The target is a GCN5-related N-acetyltransferase from the Bacteroidota/Chlorobiota group: MELYRAPVQNGAVLTIEEVGLEQLDVIRELNRAIFDEERIINTFDRDDLMILLARVNGVPVGFKIGYRENSRTFYSAKGGVLPEYRRQGIARQLLYVMMERARQKGYRRFAYDTFPNRHPGMAVLGLTEGFRVTRADYNTFYRDYRLRLEKDL

The starting design is a 93-residue minibinder: SLYNFIKKEVNKVAEGYAKAATGDPKSGRAVKKKFKEALKILKDLLKAQGKISADTLKDFFDYLHDVVDKEVKDLKLKDAVWGQLAAIEKASQ

The predicted pose of the binder on its target:
């Protein structure tokens, strides 16, 4: 289901759709290109699983995946944009579309975790967009600091 | 105990992978080593906190999935090990 369409630079058109698992091969290719990883999330058997796919002129360029954490909180588990399409507001637009969709489903809070030493862009995006840090801890398995960011919907 | 269940099942998964990975014995050793190291961390956290919290359990299995992603190259074996880990995680909740 198409949720967003707007022009971007040079007459190109950005689209964002909510997709199902039938598009998982596309998401997997993006995940490899963005993260150099095969793992996307540990399981797709999630309540209110939401997969957003961003395209520029029909070409897949980014994705965002979230699901229900609890009755009040929608959790964004993974997302990214191809390097050559960054700095055009695509990650921000994916965030806005997911937040609005979660609000429409009745969630009152939107949350994600990030390792700012590994993914500083996600920490900056959240703080810039009015997210608050609600937890900062050391993850003993990864030996790195993690932030929990949350925003009221 | 929950820790004893997880240790038994996770070690079984690591041993099963190592036996199946005859063409890549280095990855078998790496998976066994890293799974053992993660189990030690889990045990130490249990001792320090008195229980295995839901957050700690999630972090432990997230890390194991990443170890498999990095160390196991055969996609069929990778999917099989991930499936085994997911089943253990579900049984641990």
């Amino acid at each position: 289901m198409e949720l967003y369409r707007a022009p971007v630079q040079n007459g190109a058109v950005l689209t964002i759709e909510e997709v199902g698992l039938e598009q998982l091969d596309v998401i997997r290719e993006l995940n490899r290109a963005i993260f150099d990883e095969e793992r996307i999330i540990n399981t797709f058997d999630r309540d209110d699983l939401m997969i957003l796919l961003a395209r520029v002129n029909g070409v897949p360029v980014g994705f965002k995946i979230g699901y229900r954490e609890n009755s009040r909180t929608f959790y964004s588990a993974k997302g990214g944009v191809l390097p050559e399409y960054r700095r055009q507001g695509i990650a921000r637009q994916l965030l806005y579309v997911m937040m609005e969709r979660a609000r429409q489903k009745g969630y009152r809070r939107f949350a994600y975790d990030t390792f700012p030493n590994r993914h500083p862009g996600m920490a900056v995006l959240g703080l810039t967009e009015g997210f608050r840090v609600t937890r900062a801890d050391y993850n003993t398995f990864y030996r790195d600091y993690r932030l929990r960011l949350e925003k009221d919907l | 105990s929950l820790y004893n269940f997880i240790k038994k099942e996770v070690n079984k998964v690591a041993e099963g992978y190592a036996k199946a990975a005859t063409g890549d014995p280095k990855s078998g050793r790496a998976v066994k080593k890293k799974f053992k190291e993660a189990l030690k961390i889990l045990k130490d956290l249990l001792k320090a906190q008195g229980k295995i919290s839901a957050d700690t359990l999630k972090d432990f299995f997230d890390y194991l999935h990443d170890v498999v992603d990095k160390e196991v190259k055969d996609l069929k074996l990778k999917d099989a090990v991930w499936g085994q880990l997911a089943a253990i995680e579900k049984a641990s909740q």

The site centres on two target loops. One presents Phe141 and Tyr142 to the binder's second and third helices. The other, carrying Glu37, Glu38, Arg39 and Asn42, faces the third and fourth. All structures and binding outcomes here are computed predictions, not measurements. Each mutant is compared with the parent, meaning the best design so far.

Would A38G disrupt predicted binding to the target?

Result: Yes, predicted binding weakens. The binder's Ala38, in helix 2, rests against target Phe141, which glycine only grazes. Losing the methyl group probably loosens the fit around the ring, and glycine may also make the helix less stable. Alanine stays.

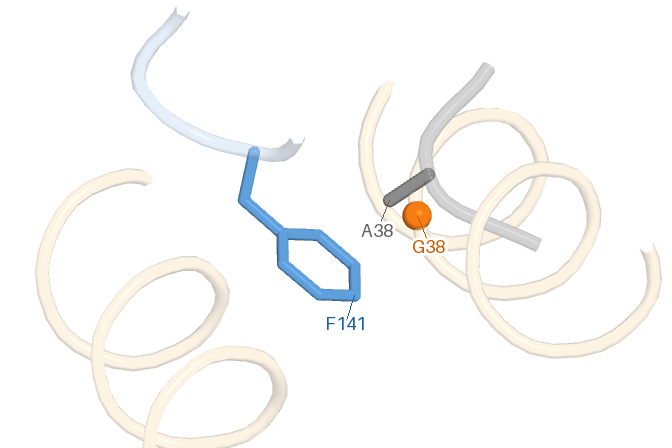
A38G beside target Phe141, with the old side chain in gray, the new one in orange and target residues in blue. The close-ups each come from a single predicted structure, whose polar contacts are dashed; the text goes by what most predictions agree on, which may be fewer bonds.

Is the binder predicted to bind better with F60Y?

Result: No, about the same. Either ring at this helix 3 position lies against target Phe141. The added hydroxyl finds no partner on the target, and the parent keeps Phe60.

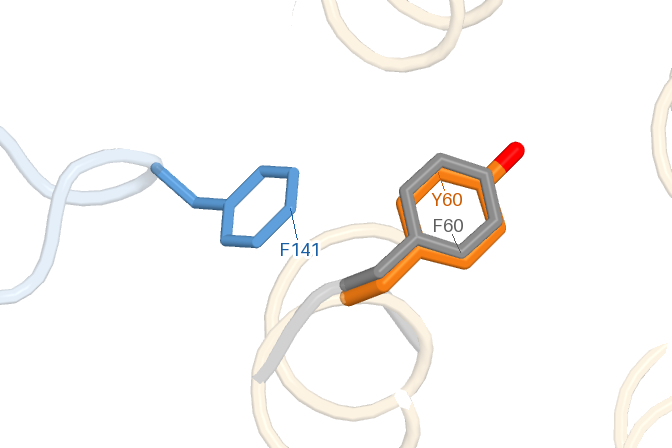
F60Y shown with target Phe141.

Judge the D69H mutant: does modelled binding drop?

Result: Yes, it drops sharply. The binder's Asp69, in helix 3, fits against target Glu38 and Arg39 and hydrogen-bonds to their backbone, despite the nearby negative charge of target Glu37. A small carboxylate suits backbone NH groups, and histidine may be unable to take its place. The mutant has no reliably placed complex, so this is inferred from the parent, which keeps Asp69.

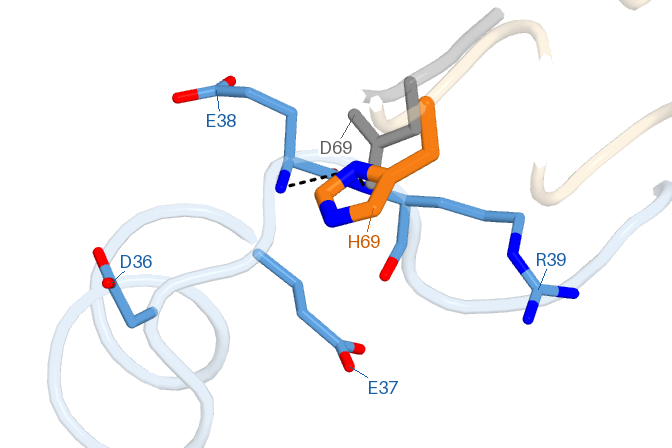
D69H with target Asp36, Glu37, Glu38 and Arg39.

Evaluate D55R: is the predicted binder better, worse or equivalent?

Result: Better. The binder's Asp55, in helix 3, only brushes target Arg135. The longer, positive arginine forms a salt bridge with Asp137 on a target strand, which may outweigh its closeness to the like charge of target Arg146 in this parent. D55R is carried forward.

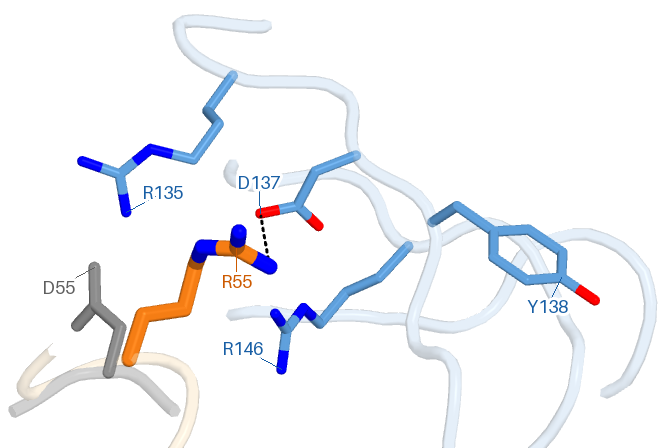
D55R with target Arg135, Asp137, Tyr138 and Arg146.

If the binder carried D62M, would its predicted binding get stronger?

Result: No, it would weaken instead. The binder's Asp62, in helix 3, hydrogen-bonds to target Asn42. Methionine gives that up, though it keeps a backbone hydrogen bond to target Tyr142 and leans on that residue. Binder Leu42, Asp59 and Asp69 also lose their packing against target Phe141, Asn139 and Arg39, respectively, which suggests a wider loosening. The edit is dropped.

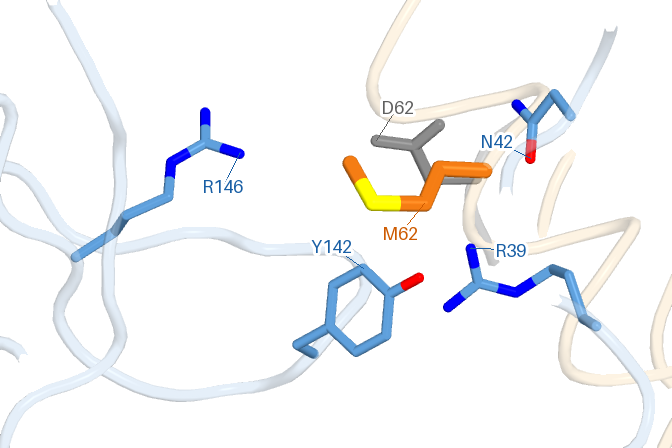
D62M with target Arg39, Asn42, Tyr142 and Arg146.

Would K78V disrupt binding in the model?

Result: Yes, severely. The binder's Lys78, in helix 4, lies against target Glu38. Valine is shorter, uncharged and less at home in a helix, and any of these could matter. The mutant's placement is too uncertain to tell which, and Lys78 stays.

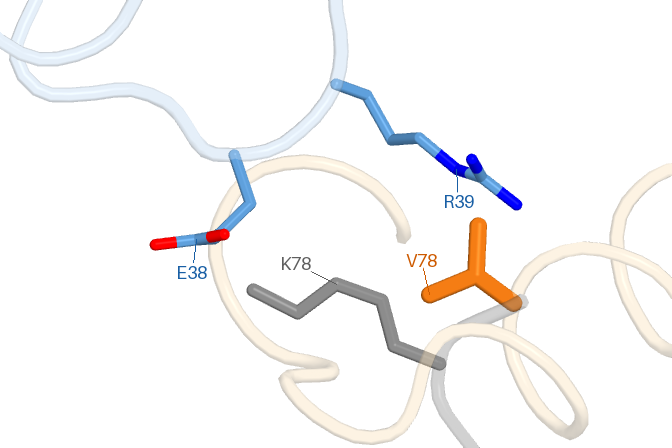
K78V beside target Glu38 and Arg39.

Is the binder expected to bind better with Y63F?

Result: No, about the same. Both rings at this helix 3 position nestle against target Phe141 and Tyr142, and the backbone hydrogen bond to Tyr142 survives. The hydroxyl appears dispensable, but with nothing gained the parent retains Tyr63.

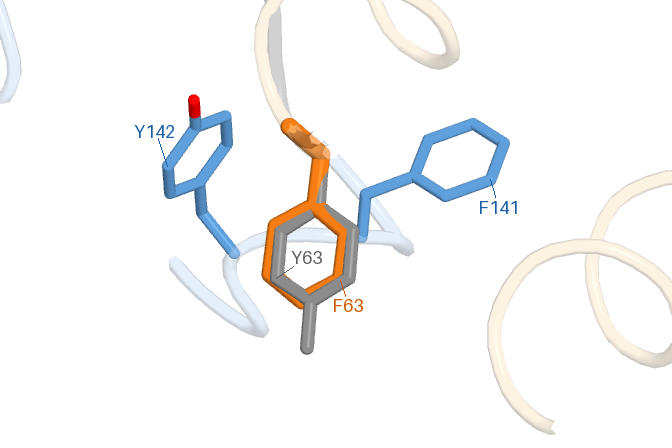
Y63F beside target Phe141 and Tyr142.

Judge the D79Y mutant: does predicted binding drop?

Result: No, it climbs. The binder's Asp79, in helix 4, scarcely reaches target Arg28. Tyrosine hydrogen-bonds to target Arg28 and Glu38 and settles against Glu38. The gain could come from those bonds, from the ring's packing or from removing a negative charge near the glutamate. D79Y joins D55R in the parent.

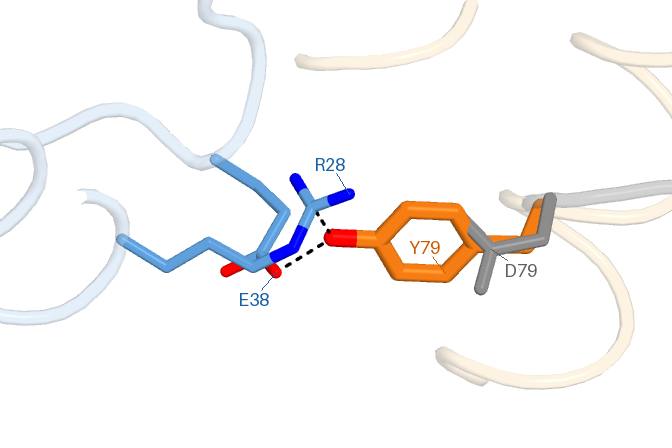
D79Y with target Arg28 and Glu38.

Evaluate D66L: does the model make it a better, worse or equivalent binder?

Result: Worse. The binder's Asp66, in helix 3, links both target loops through a salt bridge to Arg39 and a hydrogen bond to Tyr142. Leucine can make neither and merely rests on Tyr142, which probably explains the decline. Binder Asp62 also loses its backbone bond to target Tyr142, and binder Arg55 a salt bridge that it now makes with target Asp113. Asp66 stays.

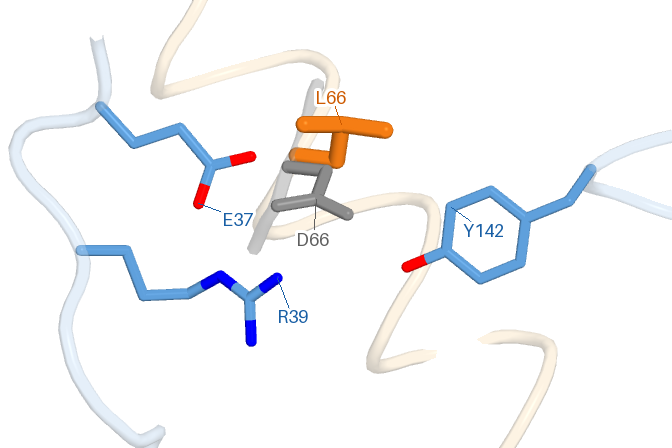
D66L with target Glu37, Arg39 and Tyr142.

If the binder carried D69R, would its computed binding get stronger?

Result: No, it would weaken greatly. A positive charge might seem a good match for target Glu37 and Glu38, yet no dependable bound arrangement emerges. As with histidine, the likely cost is replacing a compact acceptor of backbone hydrogen bonds with something bulkier. The parent keeps Asp69.

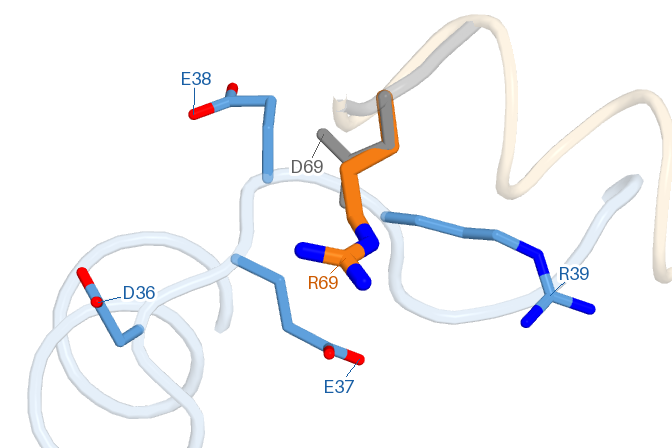
D69R laid onto the earlier design's pose, with target Asp36, Glu37, Glu38 and Arg39.

Would R55D disrupt predicted binding?

Result: No, it looks undisturbed. In the current parent, binder Arg55 forms salt bridges with target Asp113 and Asp137 but sits near target Arg135, Arg146 and Arg148. Aspartate pairs with Arg135 instead, so this mixed patch seems able to accommodate either charge. The contacts do not fully explain why undoing an earlier gain now costs nothing. Arg55 remains.

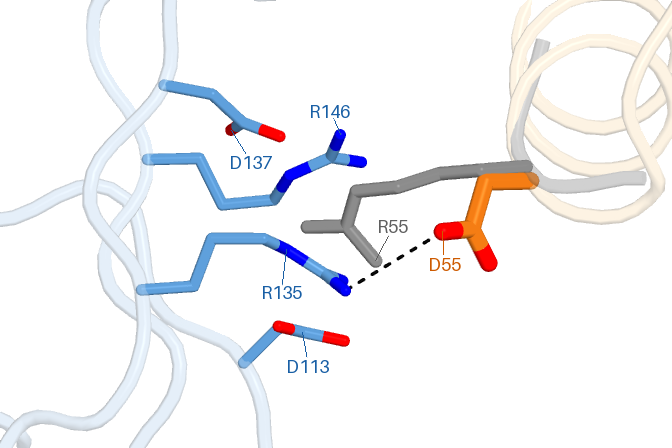
R55D with target Asp113, Arg135, Asp137 and Arg146.

Does the modelled binder bind better with Y79F?

Result: No, about the same. Phenylalanine loses the hydrogen bonds to target Arg28 and Glu38 but presses against both, while binder Asp59 slips off target Asn139. This suggests that the earlier gain owed more to the ring, or to removing aspartate, than to the hydroxyl. The parent keeps Tyr79.

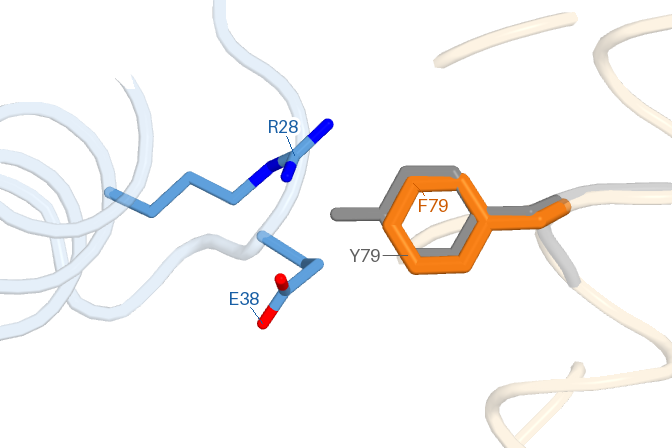
Y79F beside target Arg28 and Glu38.

Judge the D62Y mutant: does computed binding drop?

Result: No, it holds steady. Binder Asp62 now has a salt bridge to target Arg39 as well as its bonds to Asn42 and Tyr142. Tyrosine trades these for a backbone hydrogen bond to Arg39 and close contact with Arg39 and Tyr142. Elsewhere, binder Lys70 gains a salt bridge to target Glu37, while binder Leu42 and Arg55 let go of target Phe141 and Asp113, respectively. The gains may offset the losses as methionine's did not. Asp62 stays.

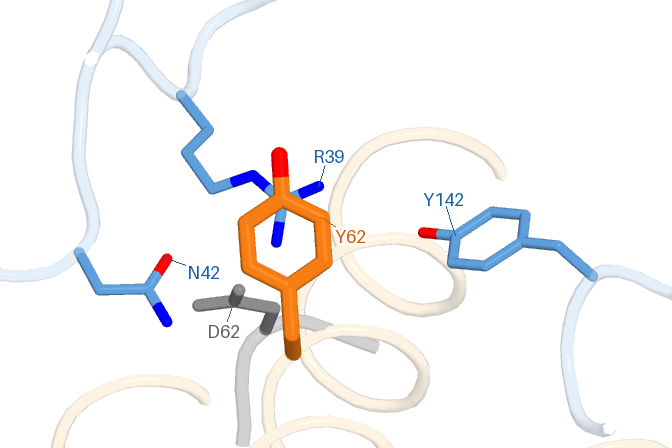
D62Y with target Arg39, Asn42 and Tyr142.

Evaluate H65F: better, worse or equivalent in predicted binding?

Result: Better. Both side chains at this helix 3 position sit against target Arg39 and Asn42, so the contacts alone do not explain the gain. Phenylalanine is larger and easier to bury than histidine, and it may cover the arginine more snugly. H65F is carried forward.

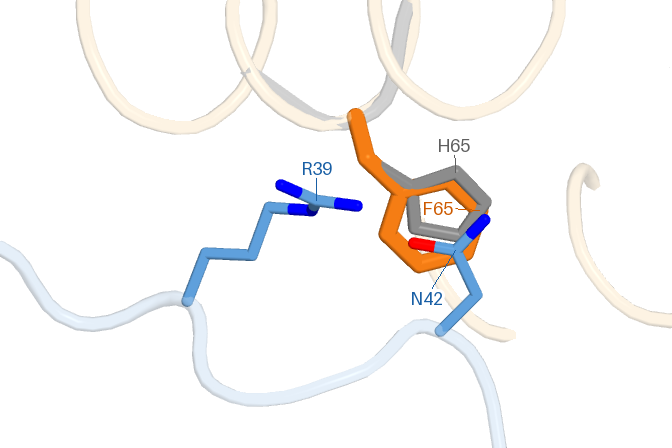
H65F beside target Arg39 and Asn42.

If the binder carried R55L, would binding be expected to strengthen?

Result: No, it would stay about the same. Leucine only skims target Arg135, Asp137 and Arg146. It sheds arginine's salt bridges and its repulsions together, and these may roughly cancel. Arg55 stays in the parent.

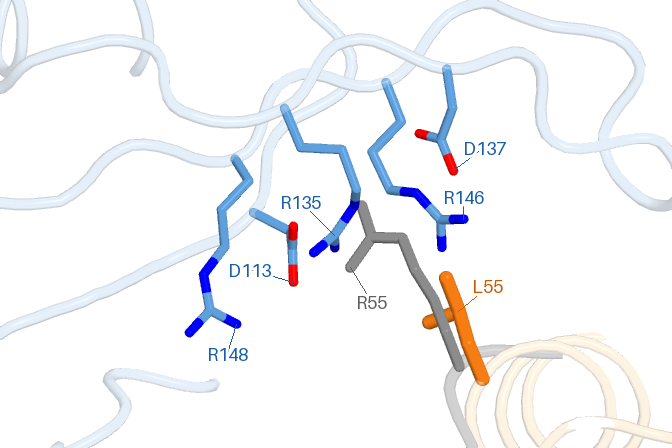
R55L with target Asp113, Arg135, Asp137, Arg146 and Arg148.

Would W82Y disrupt modelled binding?

Result: Yes, badly. The binder's Trp82, in helix 4, spans target Glu38 and Arg39, whereas the smaller tyrosine reaches only Arg39. Contacts around that arginine also shift: binder Asp69 gains a salt bridge to it, while binder Asp62 loses its bridge and Asp66 its packing. The broad indole may hold this loop in an arrangement that suits the neighbouring binder residues. Trp82 is retained.

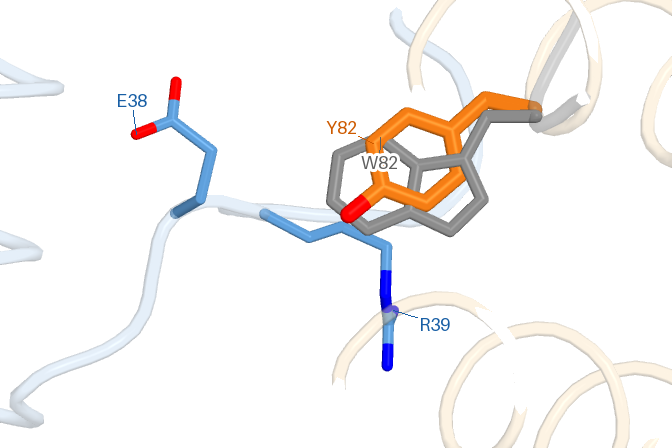
W82Y beside target Glu38 and Arg39.

The best design overall is D55R+H65F+D79Y, predicted to bind far better than the start: SLYNFIKKEVNKVAEGYAKAATGDPKSGRAVKKKFKEALKILKDLLKAQGKISARTLKDFFDYLFDVVDKEVKDLKLKYAVWGQLAAIEKASQ

Its interface is modelled with confidence. It also includes a hydrogen bond from binder Glu89 to target Asn42 and a salt bridge from binder Lys90 to target Asp45, though neither position was edited.

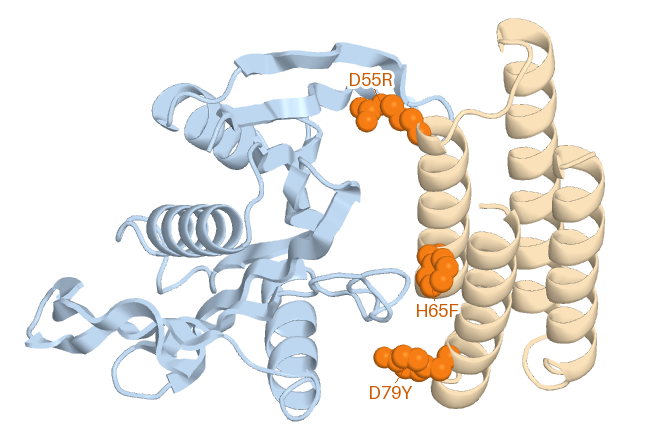
The final complex, with the target in pale blue, the binder in pale orange and side chains that differ from the start as orange spheres.

Against this target, the predictions favor a binder that holds both loops. Target Phe141 suits a hydrophobic cradle, supplied here by binder Ala38, Ile41, Leu42, Leu45 and rings at 60 and 63, where phenylalanine and tyrosine serve about equally. For the loop bearing target Glu38 and Arg39, the predictions depend most on binder Asp69 against the backbone, Lys78 alongside Glu38 and the broad ring of Trp82. They also favor binder Asp66 linking the loops, phenylalanine at 65, and tyrosine or phenylalanine at 79.

Binder position 62 accepts aspartate or tyrosine, and in the later parents position 55 tolerates arginine, aspartate or leucine. The predictions argue against glycine at 38, methionine at 62, leucine at 66, valine at 78 and tyrosine at 82, and against trading Asp69 for histidine or arginine, however inviting the target's neighbouring negative charges look.